A nanobody against a DUF7832 protein from Cytophagales

The nanobody in this study covered a mostly helical surface of a DUF7832 domain-containing protein from Cytophagales, with strand and loop residues completing the site.

Target sequence: MLYDQANDHQNKEEFMDLSLTHAHTHIGVFLGWIVQNDLASEDFEDEAGLQIRHFLQRSISCCIFSELWDGTISDDMLNNEAKKFADAYYATGNYIQDYRKIFPKHECMYLVEDTWGNYKKVAKILDMRFLEWKNMNS

Starting nanobody: QVQLQESGGGLVQPGGSLRLSCAASGFDVSNRGMRWYRQAPGEEREFVAFIRGYNGKTNYADSVKGRFTISRDNGKNTLYLQMNSLKPEDTAVYFCVAKEFRKGPSWGQGTQVTVSS

This is the structural model for those sequences.
Amino acid sequence: MLYDQANDHQNKEEFMDLSLTHAHTHIGVFLGWIVQNDLASEDFEDEAGLQIRHFLQRSISCCIFSELWDGTISDDMLNNEAKKFADAYYATGNYIQDYRKIFPKHECMYLVEDTWGNYKKVAKILDMRFLEWKNMNS
Amino acid sequence: QVQLQESGGGLVQPGGSLRLSCAASGFDVSNRGMRWYRQAPGEEREFVAFIRGYNGKTNYADSVKGRFTISRDNGKNTLYLQMNSLKPEDTAVYFCVAKEFRKGPSWGQGTQVTVSS
């Protein structure tokens, strides 16, 4: 299952004439949060070890991390627990909804800056939503 | 293309030591999750050791904990298995394995380890 792809965002009215790079930020934030919380699949982690190390060291940004993996979030990148969470949270549109709410002063979600400060804001919400989801499914 | 070639196997007495090597090409060993498996005659392949790509943390089968050590040399692009205190039940063909995302595992040809008096 494909949860998101950067290329699909180019067709949205809100995206206008932005470069594709702007579609990678929210995707890279989620992917970064996955690897920071040890939620990647074994196979993805095995091959992506260099990019994971660089992300955890803050040597590559969320957007760059997403670009290296073609702007995709898919079930084969996620471990079993994260797949179930993504099915309930990402596939339903709830992640994008929360992402927009975190940055209410941005006219367009694609203009949210690719910064560690913004990563931390989203990661805090992801931590909360993941914990809530675990409590409902335990 | 990912290629893996094991070496360093041989005949050794119980209590002895061997170091297996796995020369890799087509990828960088330093950043990839790498595994050793073994297969005794008539048995299925059995997990032996794992080293995680991004942090280098290791994990071992219970049967080899404290005796075997997985490591890698980034400058030589080589994975190692140091085997100490060898037992007859360690007799097997040993394989190194790299999993390719969406392509499955790539196996080496294997190297024979025989522990016998």

Every structure and outcome here reflects how a prediction model saw the interface, and none was measured in a lab. Numbering is sequential along each chain rather than by an antibody scheme. Each variant was made from, and compared with, the best design so far, called the reference. All changes were in the binder.

E100→S + R102→H, both in CDR3, ranked worse than the starting design. Binder E100 had only grazed target E47, whereas R102 had hydrogen-bonded to target S74 and formed a salt bridge with target D76. The variant could not be placed reliably, but a shorter, mostly neutral histidine was probably a poor substitute in that bridge.

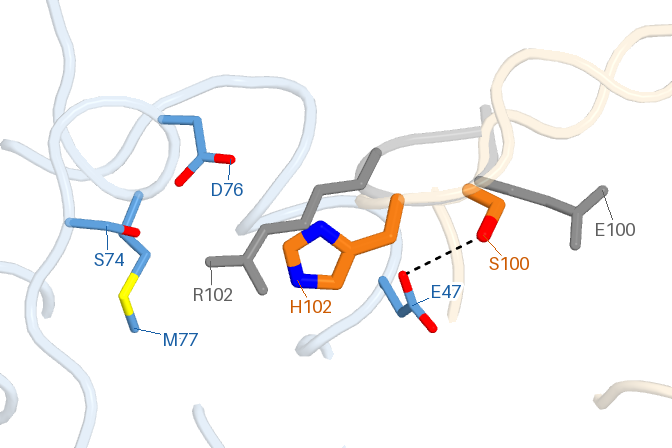
E100→S + R102→H, with old side chains in gray, new ones in orange, and target E47, S74, D76 and M77 in blue. The close-ups each come from a single predicted structure, whose polar contacts are dashed; a bond that most other predictions lack is treated as absent in the text.

R32→S + R102→N scored far below the reference. In CDR1, R32 had rested against target D46 and E47. Removing two positive charges from an acidic neighborhood plausibly hurt, though the pose was uncertain and the two effects could not be separated.

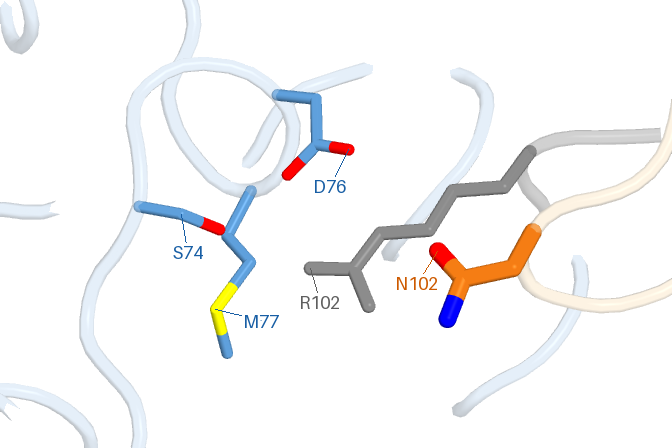
R102→N, overlaid on the reference pose, near target S74, D76 and M77.

D28→L ranked worse. This CDR1 aspartate had no consistent contact with the target, and the variant had no dependable pose, so the contacts left the result unexplained.

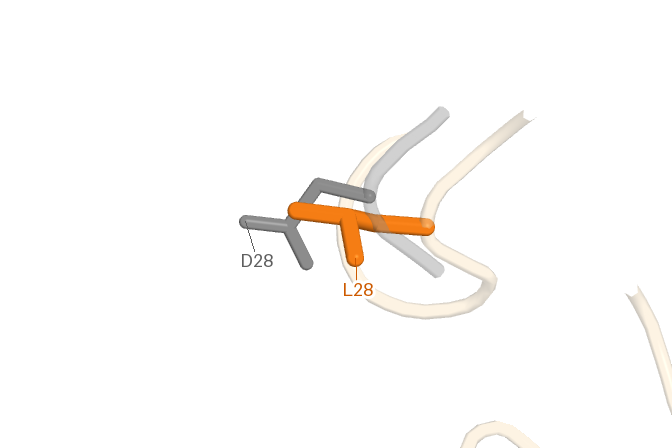
D28→L, with no target residue near enough to draw.

With R102→G, the design scored below the reference. Its placement was unclear, but this single change showed that the arginine mattered, probably because glycine has no side chain to reach target S74 and D76.

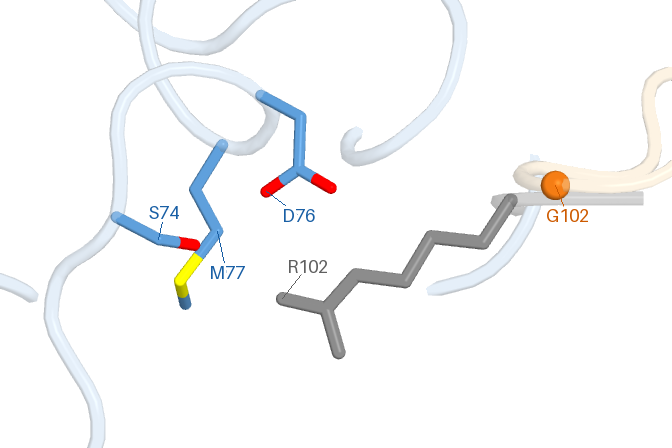
R102→G, overlaid on the reference pose, beside target S74, D76 and M77.

N31→P + R32→K ranked worse. Binder N31 had leaned on target L50 and hydrogen-bonded to target R53. Proline restricts the backbone and lacks a polar side chain, while lysine keeps arginine's charge without its flat tip. Either could have disturbed CDR1, and no trustworthy pose emerged.

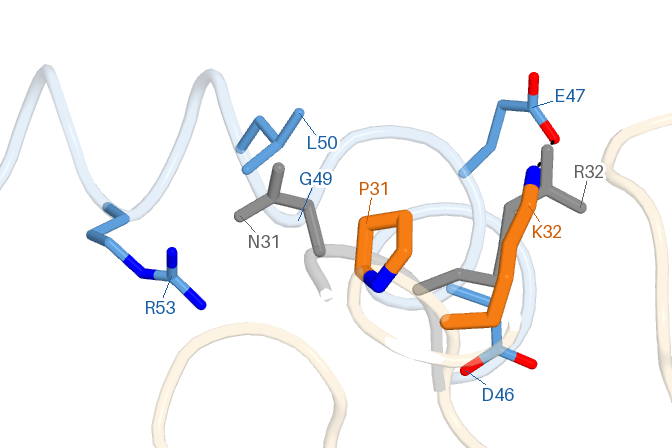
N31→P + R32→K beside target D46, E47, L50 and R53.

F101→N + R102→L fell far below the reference. Binder F101 had nestled among target D43, F44, E47, W69, D76 and M77. A small polar asparagine would fill that space poorly, and leucine at 102 cannot form a salt bridge. Both explanations are inferences, since the variant's pose was unresolved.

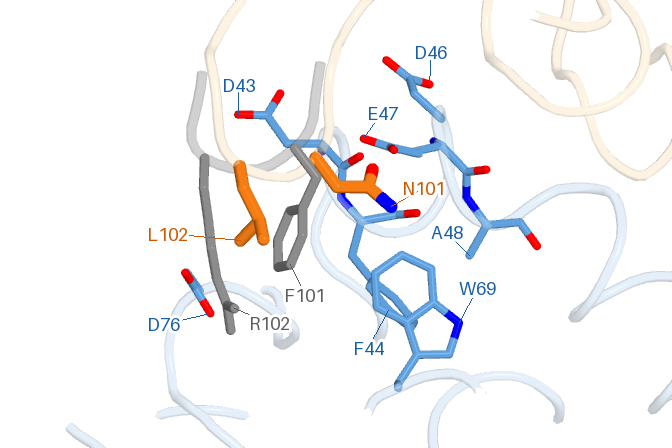
F101→N + R102→L, overlaid on the reference pose, among target D43, F44, E47, W69 and D76.

Y54→H, in CDR2, ranked better and became the reference. The tyrosine had lain against target E45, G49, I52 and L56, with a backbone hydrogen bond to target R53. Histidine packed against target E45, G49, I52 and R53 and hydrogen-bonded to that E45, while binder R32 lost its packing with target D46. The smaller ring may have suited this partly polar patch better.

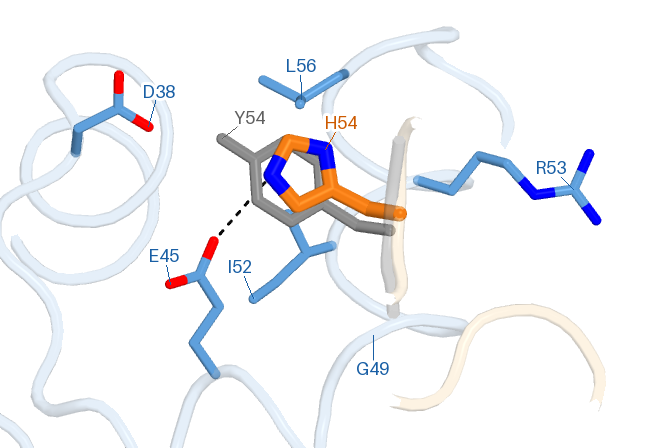
Y54→H beside target E45, G49, I52, R53 and L56.

F101→Y + R102→Q ranked far worse than the new reference. No reliable pose was found. Tyrosine's hydroxyl may have fitted badly near target F44 and W69, but glutamine also removed the charge facing target D76, so neither change could be blamed alone.

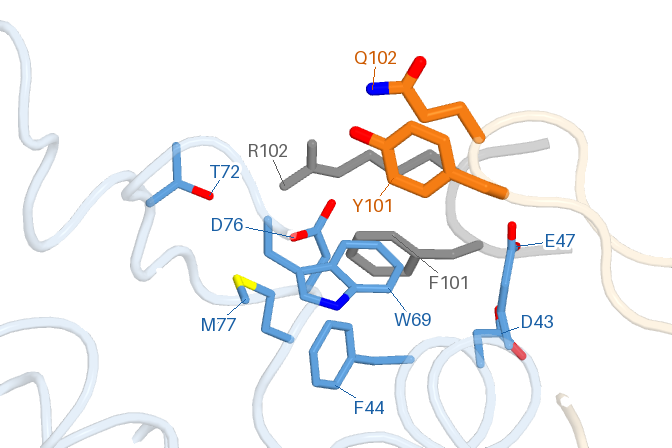
F101→Y + R102→Q, overlaid on the reference pose, near target F44, W69, D76 and M77.

R32→V + R52→K scored far below the reference. Binder R32 had touched target E47, and binder R52 had formed salt bridges with target D38 and E45. Valine is short and uncharged, and lysine spans neighboring acids less readily than arginine, although the variant's geometry was too uncertain to confirm either explanation.

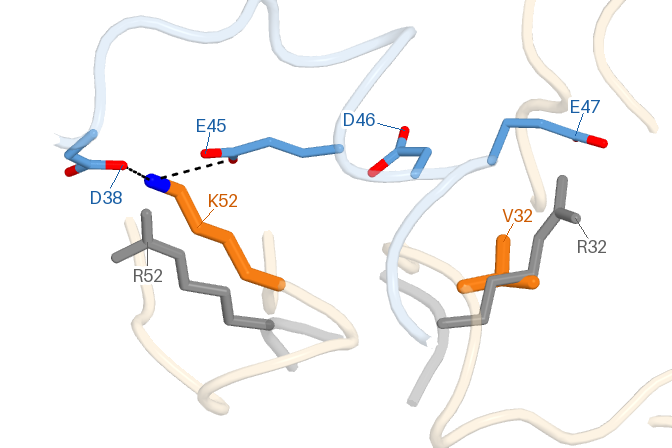
R32→V + R52→K with target D38, E45, D46 and E47.

N31→D ranked far worse. The asparagine had hydrogen-bonded to target R53 and held target L50 through packing and a bond between backbones. Aspartate might have been expected to suit the nearby arginine, yet the variant had no convincing pose, and the old contacts did not explain why.

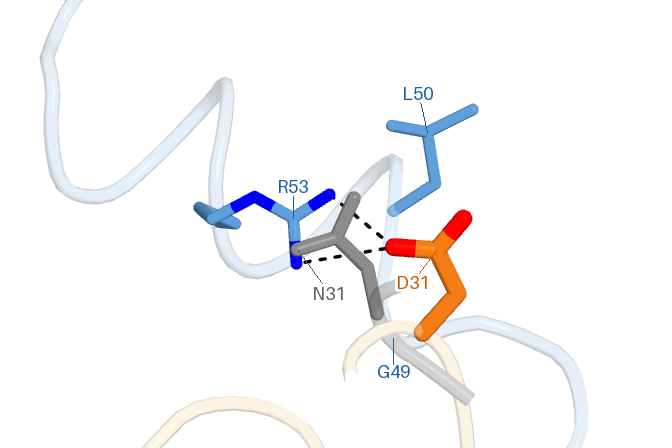
N31→D next to target G49, L50 and R53.

E100→R scored above the reference and was carried forward. The glutamate had only brushed target E47, and the arginine likewise only brushed target D43 and E47. Elsewhere, binder R32 exchanged packing for a salt bridge with target E47, binder H54 lost its hydrogen bond to target E45, and binder K99 stopped packing against target D43. The benefit may therefore have been indirect.

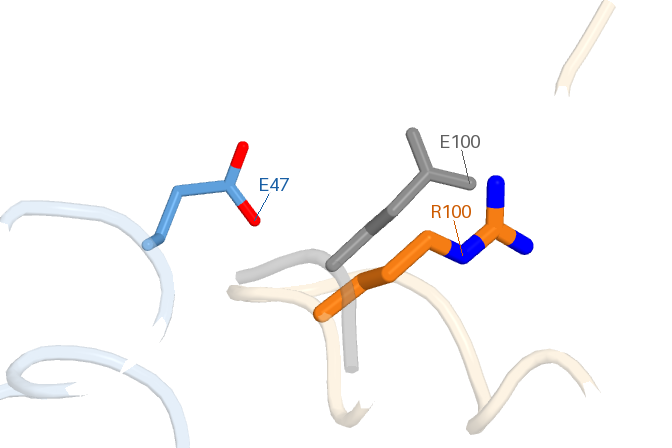
E100→R near target E47.

With K99→V, the design ranked far worse. The lysine had formed a salt bridge with target E42. The new pose was doubtful, but a short, branched valine probably could not reach that part of the helix.

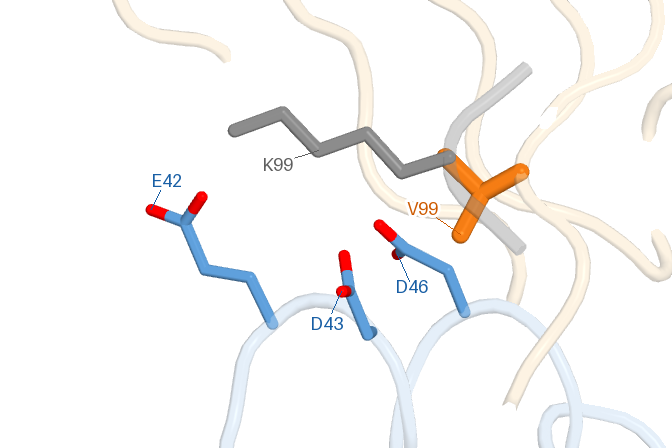
K99→V facing target E42, D43 and D46.

R100→K scored far below the reference. The variant kept the positive charge but could not be placed with confidence, so charge alone seemed insufficient here. Arginine's faint contacts with target D43 and E47 did not account for so large a difference.

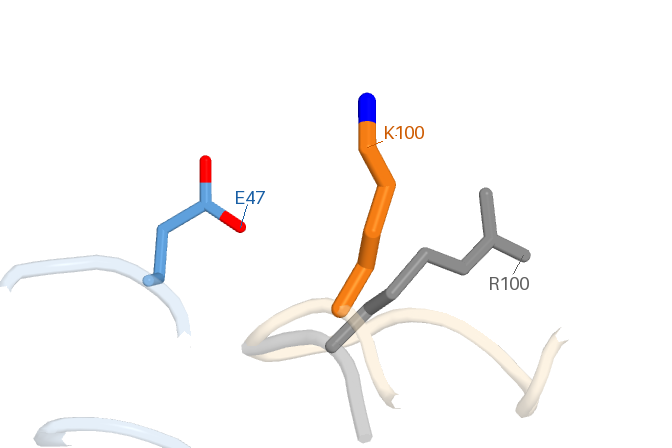
R100→K near target E47.

S30→N + N31→D ranked better, and both changes were kept. Binder S30 had lacked a steady contact in the reference, whereas N30 made a backbone hydrogen bond to target R53. Binder D31 retained the contacts with target L50 and turned the hydrogen bond to target R53 into a salt bridge. Binder G53 and H54 also gained backbone hydrogen bonds to that arginine, and binder K99 gained packing with target D46, though binder R52 lost its bridge to target D38. Since N31→D alone had ranked far worse, its value apparently depended on context: N30, the R100 acquired in between, or both.

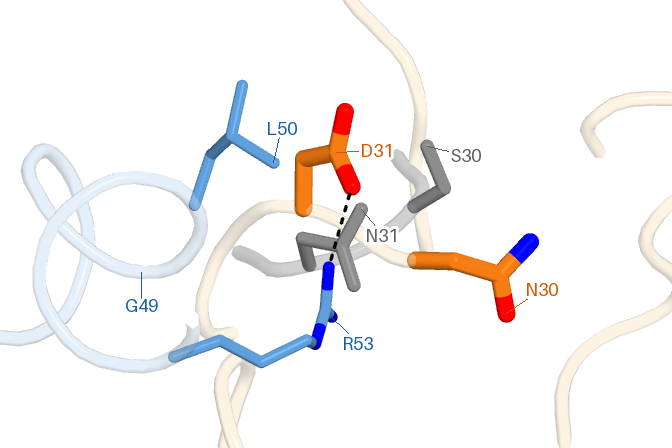
S30→N + N31→D beside target G49, L50 and R53.

F50→E dropped the design far below the reference. Binder F50 had made only glancing contact with target D46. A glutamate there may have repelled that acid or disrupted the nanobody's own packing, but the pose was too uncertain to tell.

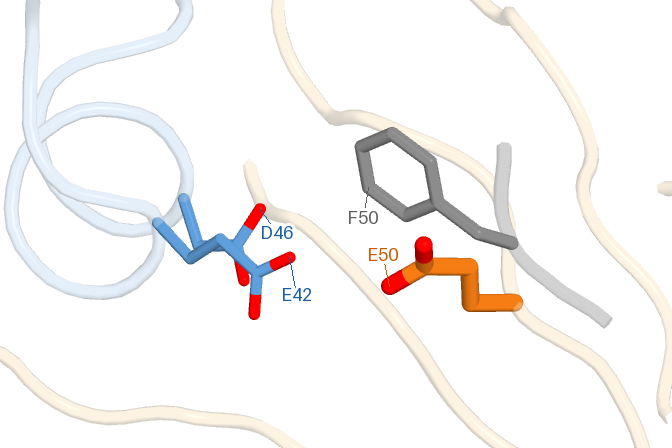
F50→E near target E42 and D46.

F50→L + K99→Y scored above the reference and replaced it. Leucine, like phenylalanine, scarcely reached target D46. Tyrosine gave up lysine's salt bridge with target E42 but packed against both target E42 and D46, suggesting that reach mattered more than charge at 99. Binder R52 regained its bridge to target D38 while losing packing with target E45, and binder H54 lost its backbone bond to target R53. Neither change was tested alone, so the credit belongs to the pair.

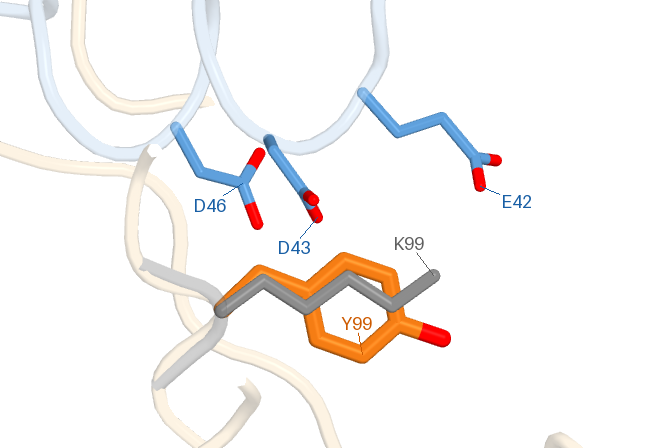
K99→Y against target E42, D43 and D46.

That variant was the best overall, carrying S30→N + N31→D + F50→L + Y54→H + K99→Y + E100→R. It ranked far better than the start, and its interface was predicted with confidence.

Final nanobody: QVQLQESGGGLVQPGGSLRLSCAASGFDVNDRGMRWYRQAPGEEREFVALIRGHNGKTNYADSVKGRFTISRDNGKNTLYLQMNSLKPEDTAVYFCVAYRFRKGPSWGQGTQVTVSS

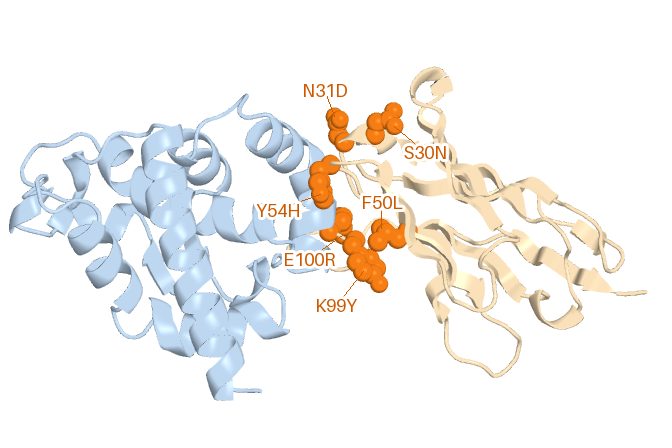
The whole final complex, with the target in pale blue, the binder in pale orange, and side chains that differ from the start as orange spheres.

Against this target, the predictions favor arginines facing the acidic surface: binder R32 with target E47, binder R35 with target E42 and D46, binder R52 with target D38 and E45, and binder R102 with target D76. Of these, only R102 was changed alone, and R35 was never changed. They also favor rings that lie against the target's helices, with phenylalanine at binder 101 among target F44, W69 and M77, histidine at binder 54, and tyrosine at binder 99 when accompanied by leucine at 50.

Around target R53, the predictions favor backbone hydrogen bonds and an aspartate at binder 31, which ranked better only alongside N30 and R100. At binder 100 they prefer arginine to both glutamate and lysine, despite little direct contact. They argue against an acid at binder 50, valine at 99, leucine at 28, and replacing F101 or the interface arginines, even with chemically similar residues.